Student: A tyrosine on a helix, right beside an aspartate, marks one face of our target, small ribosomal subunit protein bS16 from Acidobacterium capsulatum. What does a nanobody need to fit this protein?

The target sequence is: MVMIRLARMGARKQPYYRIVVIEKRSARNGRSLEVVGTYNPRTNPASVELKRDRIDYWTGKGAQMSDRVAKLVQQNPAPAAA

The starting nanobody is: QWQLVESGGGLVQAGGSLRLSCTASGFTYPIYSMGWYRQTAGNEREWVAFILSSGTPDYADSVKGRFTISRDNAKNTVYLQMNSLKPEDTAVYYCATMTISDGKMRRYWGQGTPVTVSS

The predicted pose of the binder on its target:
């Protein structure tokens, strides 16, 4: 099963997240397949970067998003198409 | 209430072509992706193709070069052109969409349209 979730990368008092695609086939902490974004809650406003085509690619193939990732995607809509 | 309306299925001889369409209506949240899956009896649904909001398509290896997906965003409609059909393509084809509502990812399925490819 492929899932898109947040992976905490920062120090204990300095949270920073990567948005990662993970396969949960065999292990609870499965290996990251791809980094598809970042989330830095420490900036003002919080910094969110989304690789939208990569997120769409994985979800189109059946990957699930965690609720936290889904919320970030919903709150940060794509710019108007050019 | 939301709907996914599929059409275009049927019976066709091997080597023939069919064009499936799926129109989405009544969704109150943005549709992030649209695509097609297929299912044979006793098996799980198999991904066939999807199209990104950017218009970029992708395909399962088993259909590359034979199937083409396209999207008409003004009509909320996705099309699957199926050429050079093989008996192995026989399945029920499902339209699928994904939205995010209330912070949760939700996936929606059409009723399915049967495709039979005879030799």
């Amino acid at each position: 099963m492929v899932m898109i979730r947040l992976a905490r990368m920062g120090a204990r008092k300095q949270p920073y997240y990567r948005i990662v695609v993970i396969e949960k086939r065999s292990a609870r902490n499965g290996r990251s397949l791809e980094v598809v974004g970042t989330y830095n809650p420490r900036t003002n406003p919080a910094s969110v970067e989304l690789k939208r085509d990569r997120i769409d690619y994985w979800t189109g193939k059946g990957a699930q998003m965690s609720d936290r990732v889904a919320k970030l995607v919903q709150q940060n809509p794509a710019p108007a198409a050019a | 209430q939301w709907q996914l309306v599929e059409s275009g299925g049927g019976l066709v001889q091997a080597g023939g072509s069919l064009r499936l369409s799926c129109t989405a209506s009544g969704f109150t949240y943005p549709i992030y992706s649209m695509g097609w899956y297929r299912q044979t009896a006793g098996n799980e649904r198999e991904w066939v193709a999807f199209i990104l909001s950017s218009g970029t398509p992708d395909y399962a290896d088993s259909v590359k070069g034979r199937f083409t997906i396209s999207r008409d965003n003004a009509k909320n409609t996705v099309y699957l052109q199926m050429n050079s059909l093989k008996p192995e393509d026989t399945a029920v084809y499902y339209c699928a969409t994904m939205t995010i509502s209330d912070g949760k990812m939700r996936r929606y399925w059409g009723q399915g349209t049967p495709v039979t490819v005879s030799s």

Tutor: Every structure and outcome here is a computed prediction, and none comes from an assay. Each trial alters the parent, meaning the best design so far. Numbering runs sequentially along each chain, without an antibody scheme.

Student: How does I100->W, in the binder's CDR3, fare?

Tutor: The starting design has no reliable placement on the target, so I100 has no assignable contacts. The change ranks worse. The placement stays uncertain, and it is only a guess that tryptophan is too bulky.

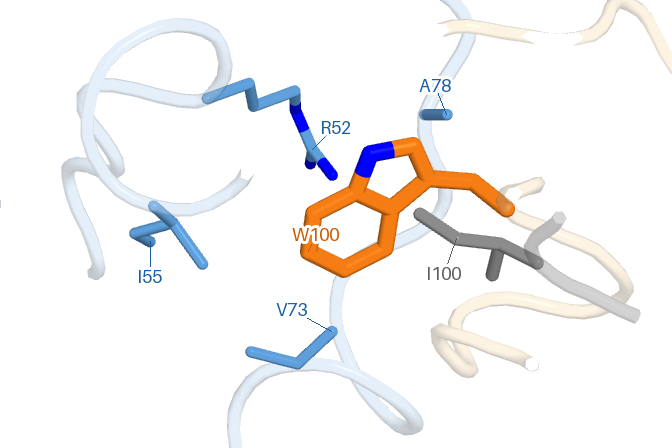
I100->W, with the old binder laid onto the new pose, the old side chain gray, the new one orange and target R52, I55, V73 and A78 blue. These views use one predicted model apiece and draw its polar contacts as dashes; some don't hold up in repeat predictions, and the text doesn't count them.

Student: And R107->F, in the same loop?

Tutor: The partners of R107 are likewise unknown. Trading its charge for an aromatic ring underperforms in silico, with no dependable structure to say why.

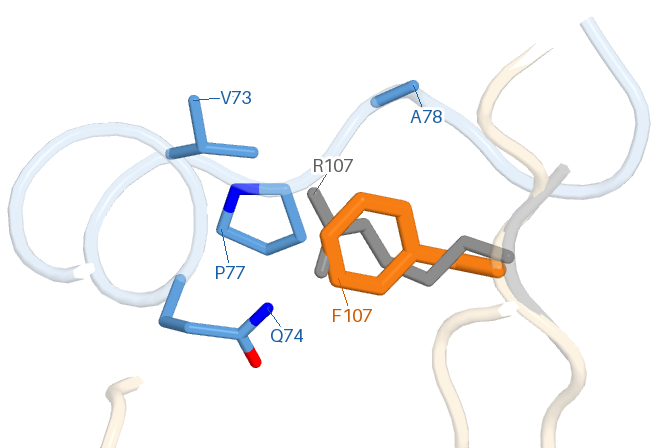
R107->F near target V73, Q74, P77 and A78, with the old binder laid onto the new pose.

Student: What about M105->S, also in CDR3?

Tutor: This swaps a long, mostly nonpolar side chain, as yet unplaced, for a short polar one. Predicted affinity is lower, and the complex remains unresolved.

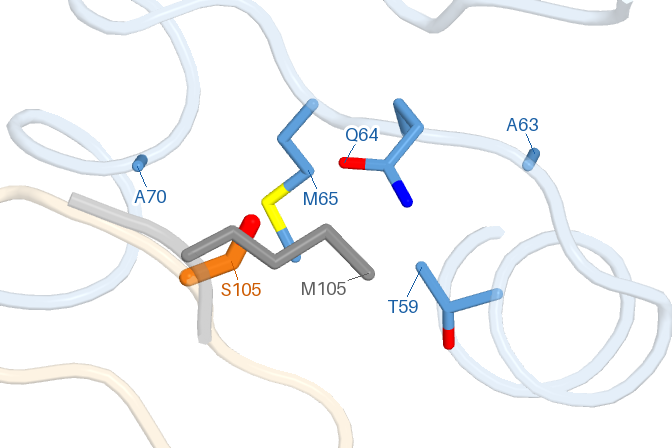
M105->S with target T59, A63, Q64, M65 and A70.

Student: What does I100->H do?

Tutor: It puts a polar ring in place of the branched hydrocarbon, for a predicted loss. No contacts can be trusted, but both replacements suggest that this position prefers an aliphatic shape to a ring.

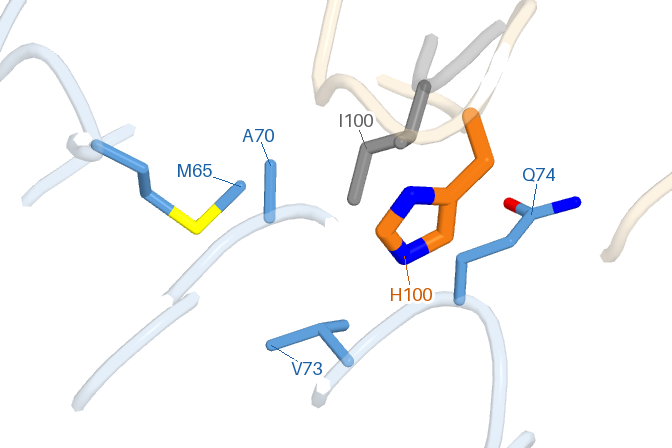
I100->H with target M65, A70, V73 and Q74.

Student: And M105->H?

Tutor: It ranks worse, again without a settled pose. Serine and histidine may both lack the flexible, nonpolar reach of methionine.

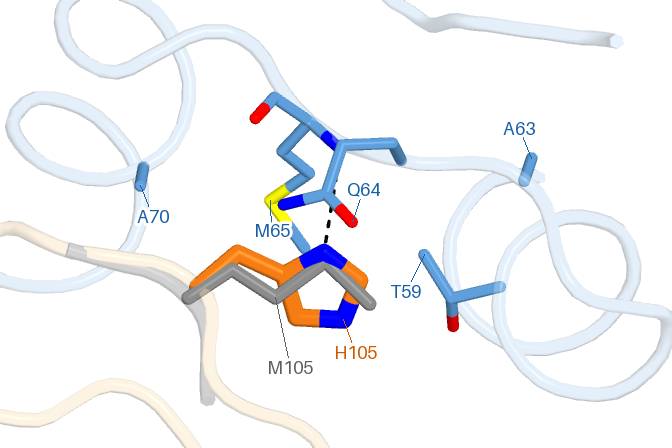
M105->H with target T59, A63, Q64, M65 and A70.

Student: In CDR2, how does F50->H compare?

Tutor: F50 has no defined partners in the parent. The two designs rank about level, so the parent stays. H50 does take up a definite position against target Y57 and G60, which shows that a clearer pose need not rank higher.

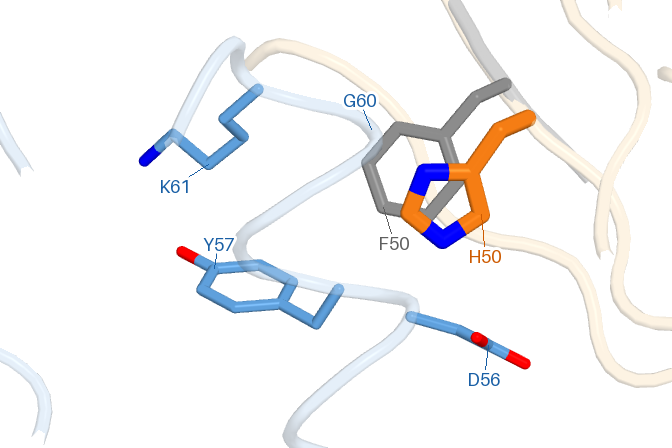
F50->H with target D56, Y57, G60 and K61.

Student: What happens with G103->D in CDR3?

Tutor: An unplaced glycine becomes an acid, and the design underperforms in silico. Added charge or reduced backbone freedom could be responsible, but no reliable pose is available to decide.

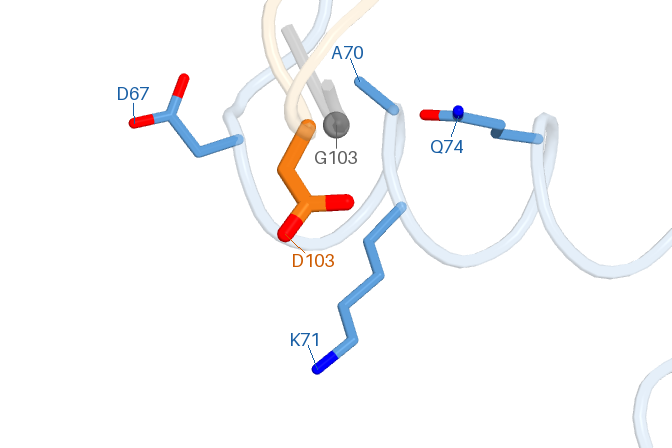
G103->D with target D67, A70, K71 and Q74.

Student: And Y32->R, in CDR1?

Tutor: No contacts can be assigned to Y32. The change is a predicted gain and is carried forward. The binder now has a defined pose, with R32 forming a salt bridge to target D56. Pairing a long, positive side chain with that acid probably helps fix the binder on the helix.

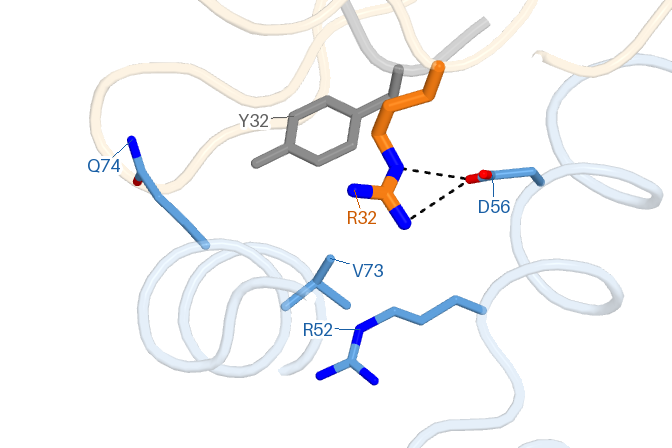
Y32->R with target R52, D56, V73 and Q74.

Student: On that parent, what does S101->T do in CDR3?

Tutor: S101 only grazes target Q74. Predicted affinity is about the same, and serine stays. Threonine makes equally faint contact, so its extra methyl seems to find nothing to rest on.

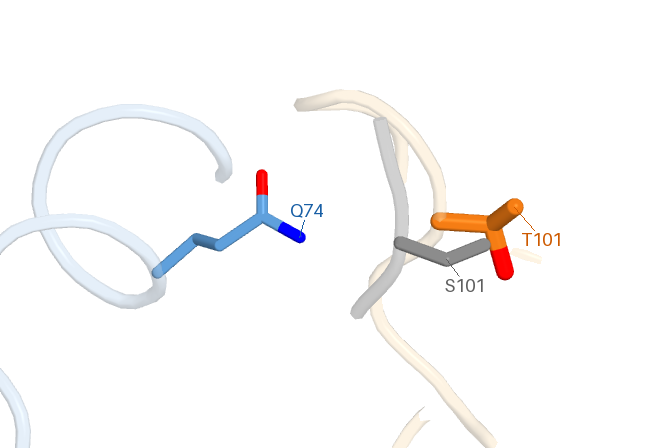
S101->T beside target Q74.

Student: How about S54->H in CDR2?

Tutor: S54 just reaches target D53. The ranking hardly moves, and the change is not kept. H54 does hydrogen-bond to D53, but an exposed bond may do little more than replace one to water.

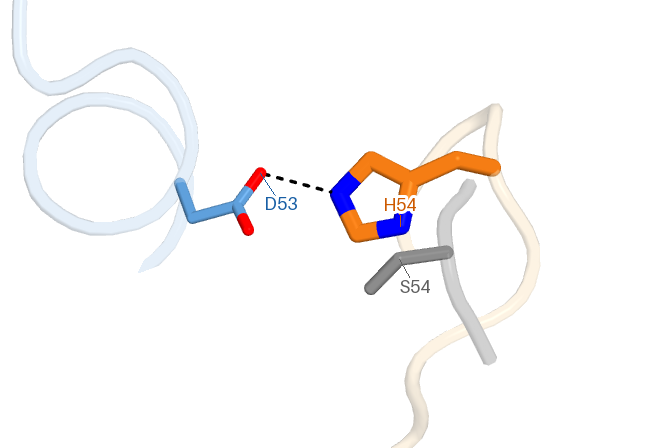
S54->H beside target D53.

Student: And D102->G in CDR3?

Tutor: D102 brushes target Q74. There is no clear predicted gain or loss, so aspartate remains. Glycine brushes Q74 too, suggesting that the acidic side chain contributes little.

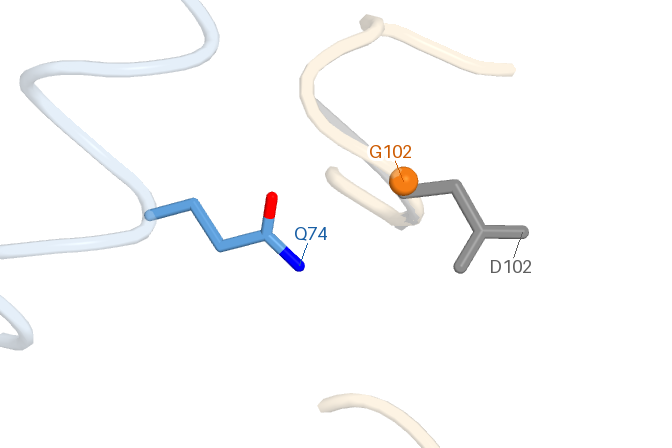
D102->G beside target Q74.

Student: What of Y29->F in CDR1?

Tutor: Y29 has only marginal contact with target Q74. The variant ranks alongside the parent, which is retained. F29 is just as peripheral, so the hydroxyl appears dispensable.

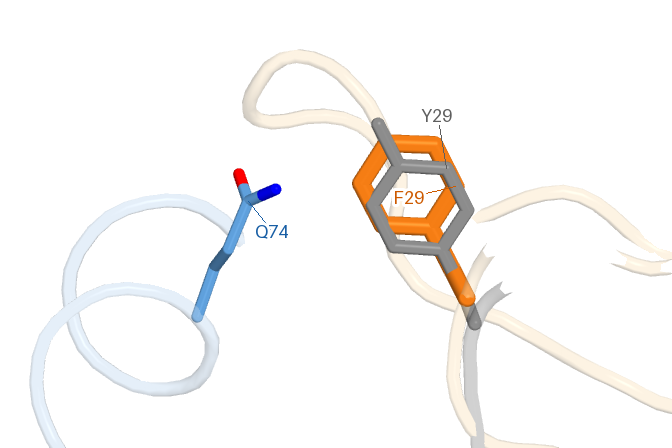
Y29->F beside target Q74.

Student: And adding a hydroxyl, with F50->Y?

Tutor: In this parent, F50 lies against target Y57, G60 and K61. Predicted affinity is essentially unchanged, and phenylalanine stays. Y50 still meets Y57 and G60, though not K61. All three rings tried here reach those two residues, so a flat face may be what matters.

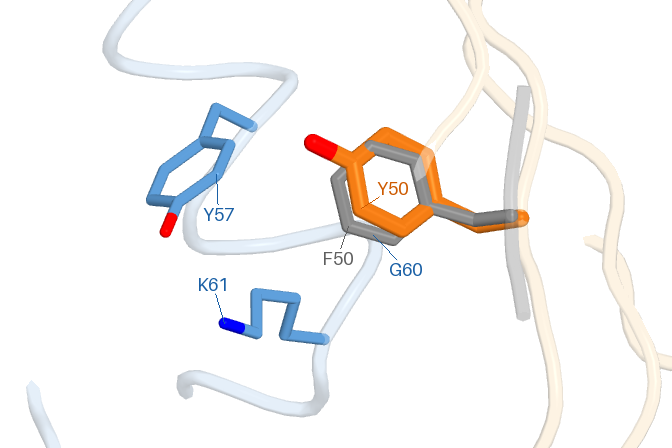
F50->Y with target Y57, G60 and K61.

Student: How does G103->Y fare?

Tutor: G103 makes a backbone hydrogen bond to target Q74. The tyrosine version outperforms it in silico and becomes the parent. Y103 keeps that bond and rests against target K71, Q74 and Q75, while binder D102 gains its own backbone bond to Q74. The broad ring probably covers the carbon stems of those long polar side chains and steadies the loop.

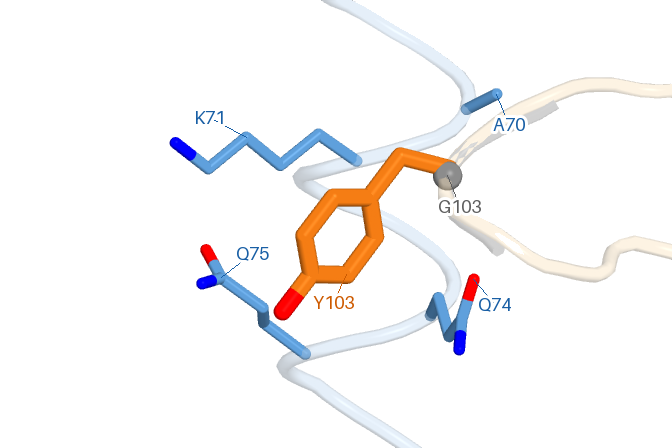
G103->Y with target A70, K71, Q74 and Q75.

Student: What about Y103->L?

Tutor: Y103 spans target K71, Q74 and Q75. Leucine ranks worse, so tyrosine is kept. L103 retains the backbone bond but leans only on K71, and binder D102 loses its bond to Q74. It seems too small to cover the same stretch of helix.

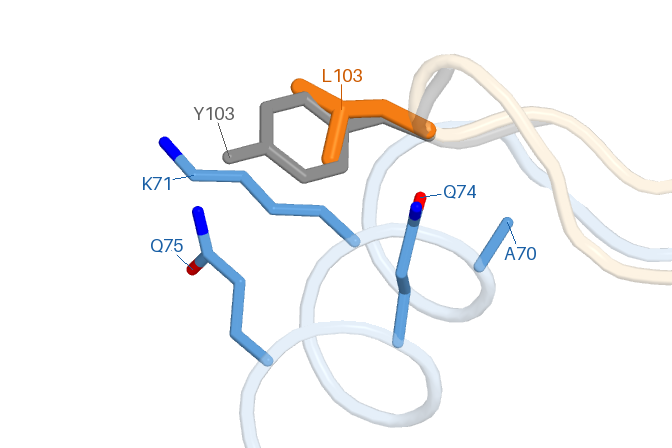
Y103->L with target A70, K71, Q74 and Q75.

Student: And M105->W?

Tutor: M105 now nestles against target T59, Q64 and M65. The result is a predicted loss, and methionine stays. W105 keeps Q64 and M65 but gives up T59, and a new hydrogen bond from binder Y37 to the backbone of target G60 evidently does not compensate. Taken with serine and histidine, this suggests a spot suited to a slim, flexible, nonpolar chain.

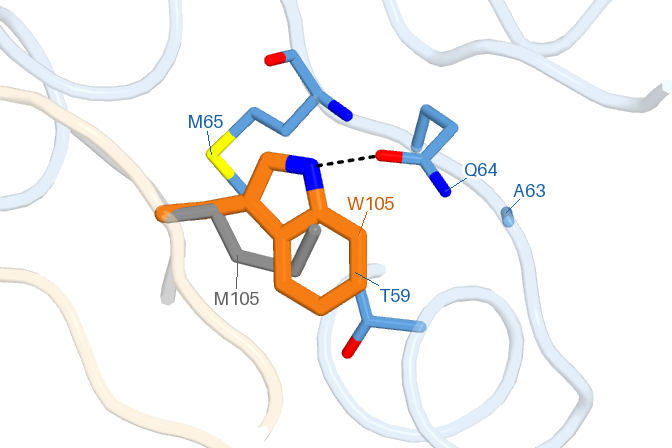
M105->W with target T59, A63, Q64 and M65.

Student: What does S33->W do in CDR1?

Tutor: S33 scarcely meets target G60. Predicted affinity is higher with tryptophan, which joins the parent. W33 lies across target D56, T59 and G60 and hydrogen-bonds to T59. Elsewhere, binder Y37 gains a hydrogen bond to the G60 backbone, and binder S54 one to target D53. Glycine leaves the helix surface open, probably making room for the large ring.

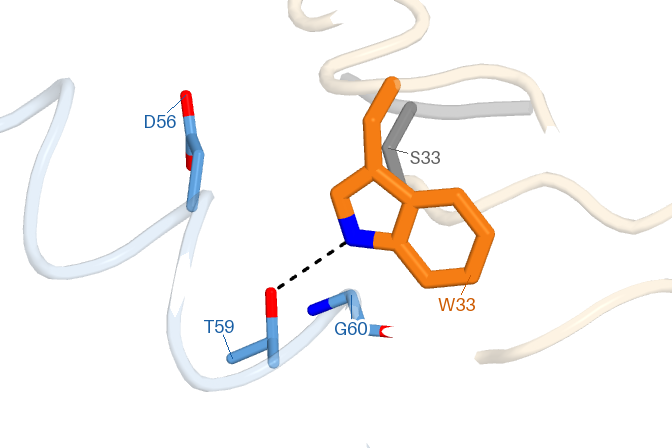
S33->W with target D56, T59 and G60.

Student: And P57->I, in the binder's CDR2?

Tutor: P57 has no lasting contact with the target. The change ranks better and is kept. I57 has none either, but its neighbours engage: binder T56 hydrogen-bonds to target D53, and binder D58 both hydrogen-bonds to and rests on target Y57. Removing proline's constraint may let the backbone bring them into place.

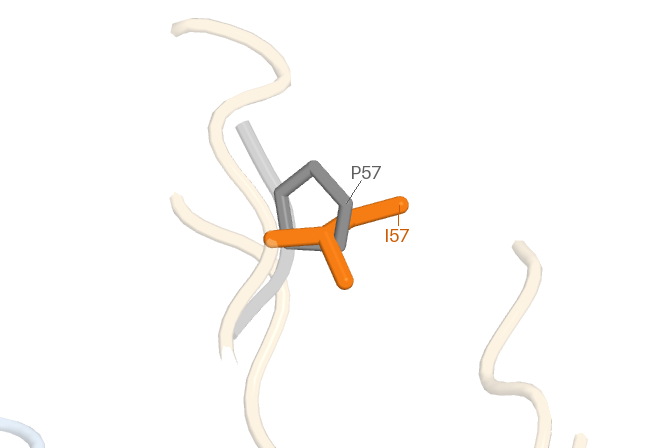
P57->I, with no target residue close enough to be drawn.

Student: Which design is best overall?

Tutor: The one carrying Y32->R, S33->W, P57->I and G103->Y. It ranks far better than the start, and its interface is predicted with confidence.

Its sequence is: QWQLVESGGGLVQAGGSLRLSCTASGFTYPIRWMGWYRQTAGNEREWVAFILSSGTIDYADSVKGRFTISRDNAKNTVYLQMNSLKPEDTAVYYCATMTISDYKMRRYWGQGTPVTVSS

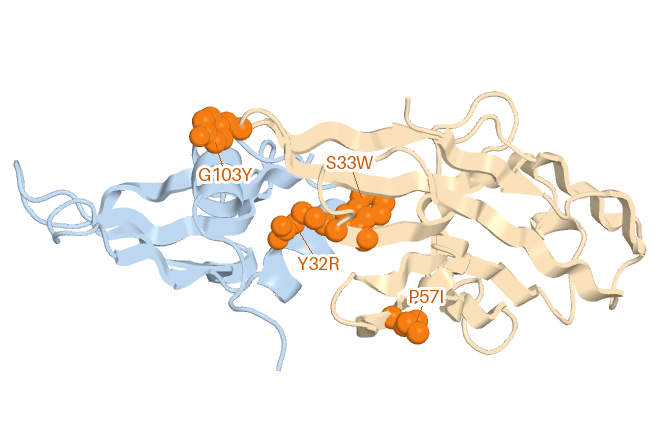
The whole final complex, with the target pale blue, the binder pale orange and the side chains that differ from the start as orange spheres.

Student: So what does this target want from a binder?

Tutor: Along the helix bearing target Y57, the predictions favor a positive side chain at binder position 32 to pair with target D56, a large aromatic at 33 over target T59 and G60, and a ring at 50. Binder S54, T56 and D58 supply hydrogen bonds to target D53 and Y57, the last two binder residues apparently helped by replacing the proline between them.

Across the neighbouring loop and helix, they favor a branched aliphatic at binder position 100, against target M65, A70, V73 and Q74, along with a broad aromatic at 103 and methionine at 105. Binder R107 hydrogen-bonds to the backbone of target T59, G62 and A63, which phenylalanine's side chain could not do. Binder K104 pairs with target D67, and framework Y37 and W47 also make contact, though no trial tests them.

The predictions argue against rings at binder positions 100, 105 and 107, serine at 105, and aspartate or leucine at 103. The changes tried at 29, 54, 101 and 102, where the original residues only skim the target, make little difference.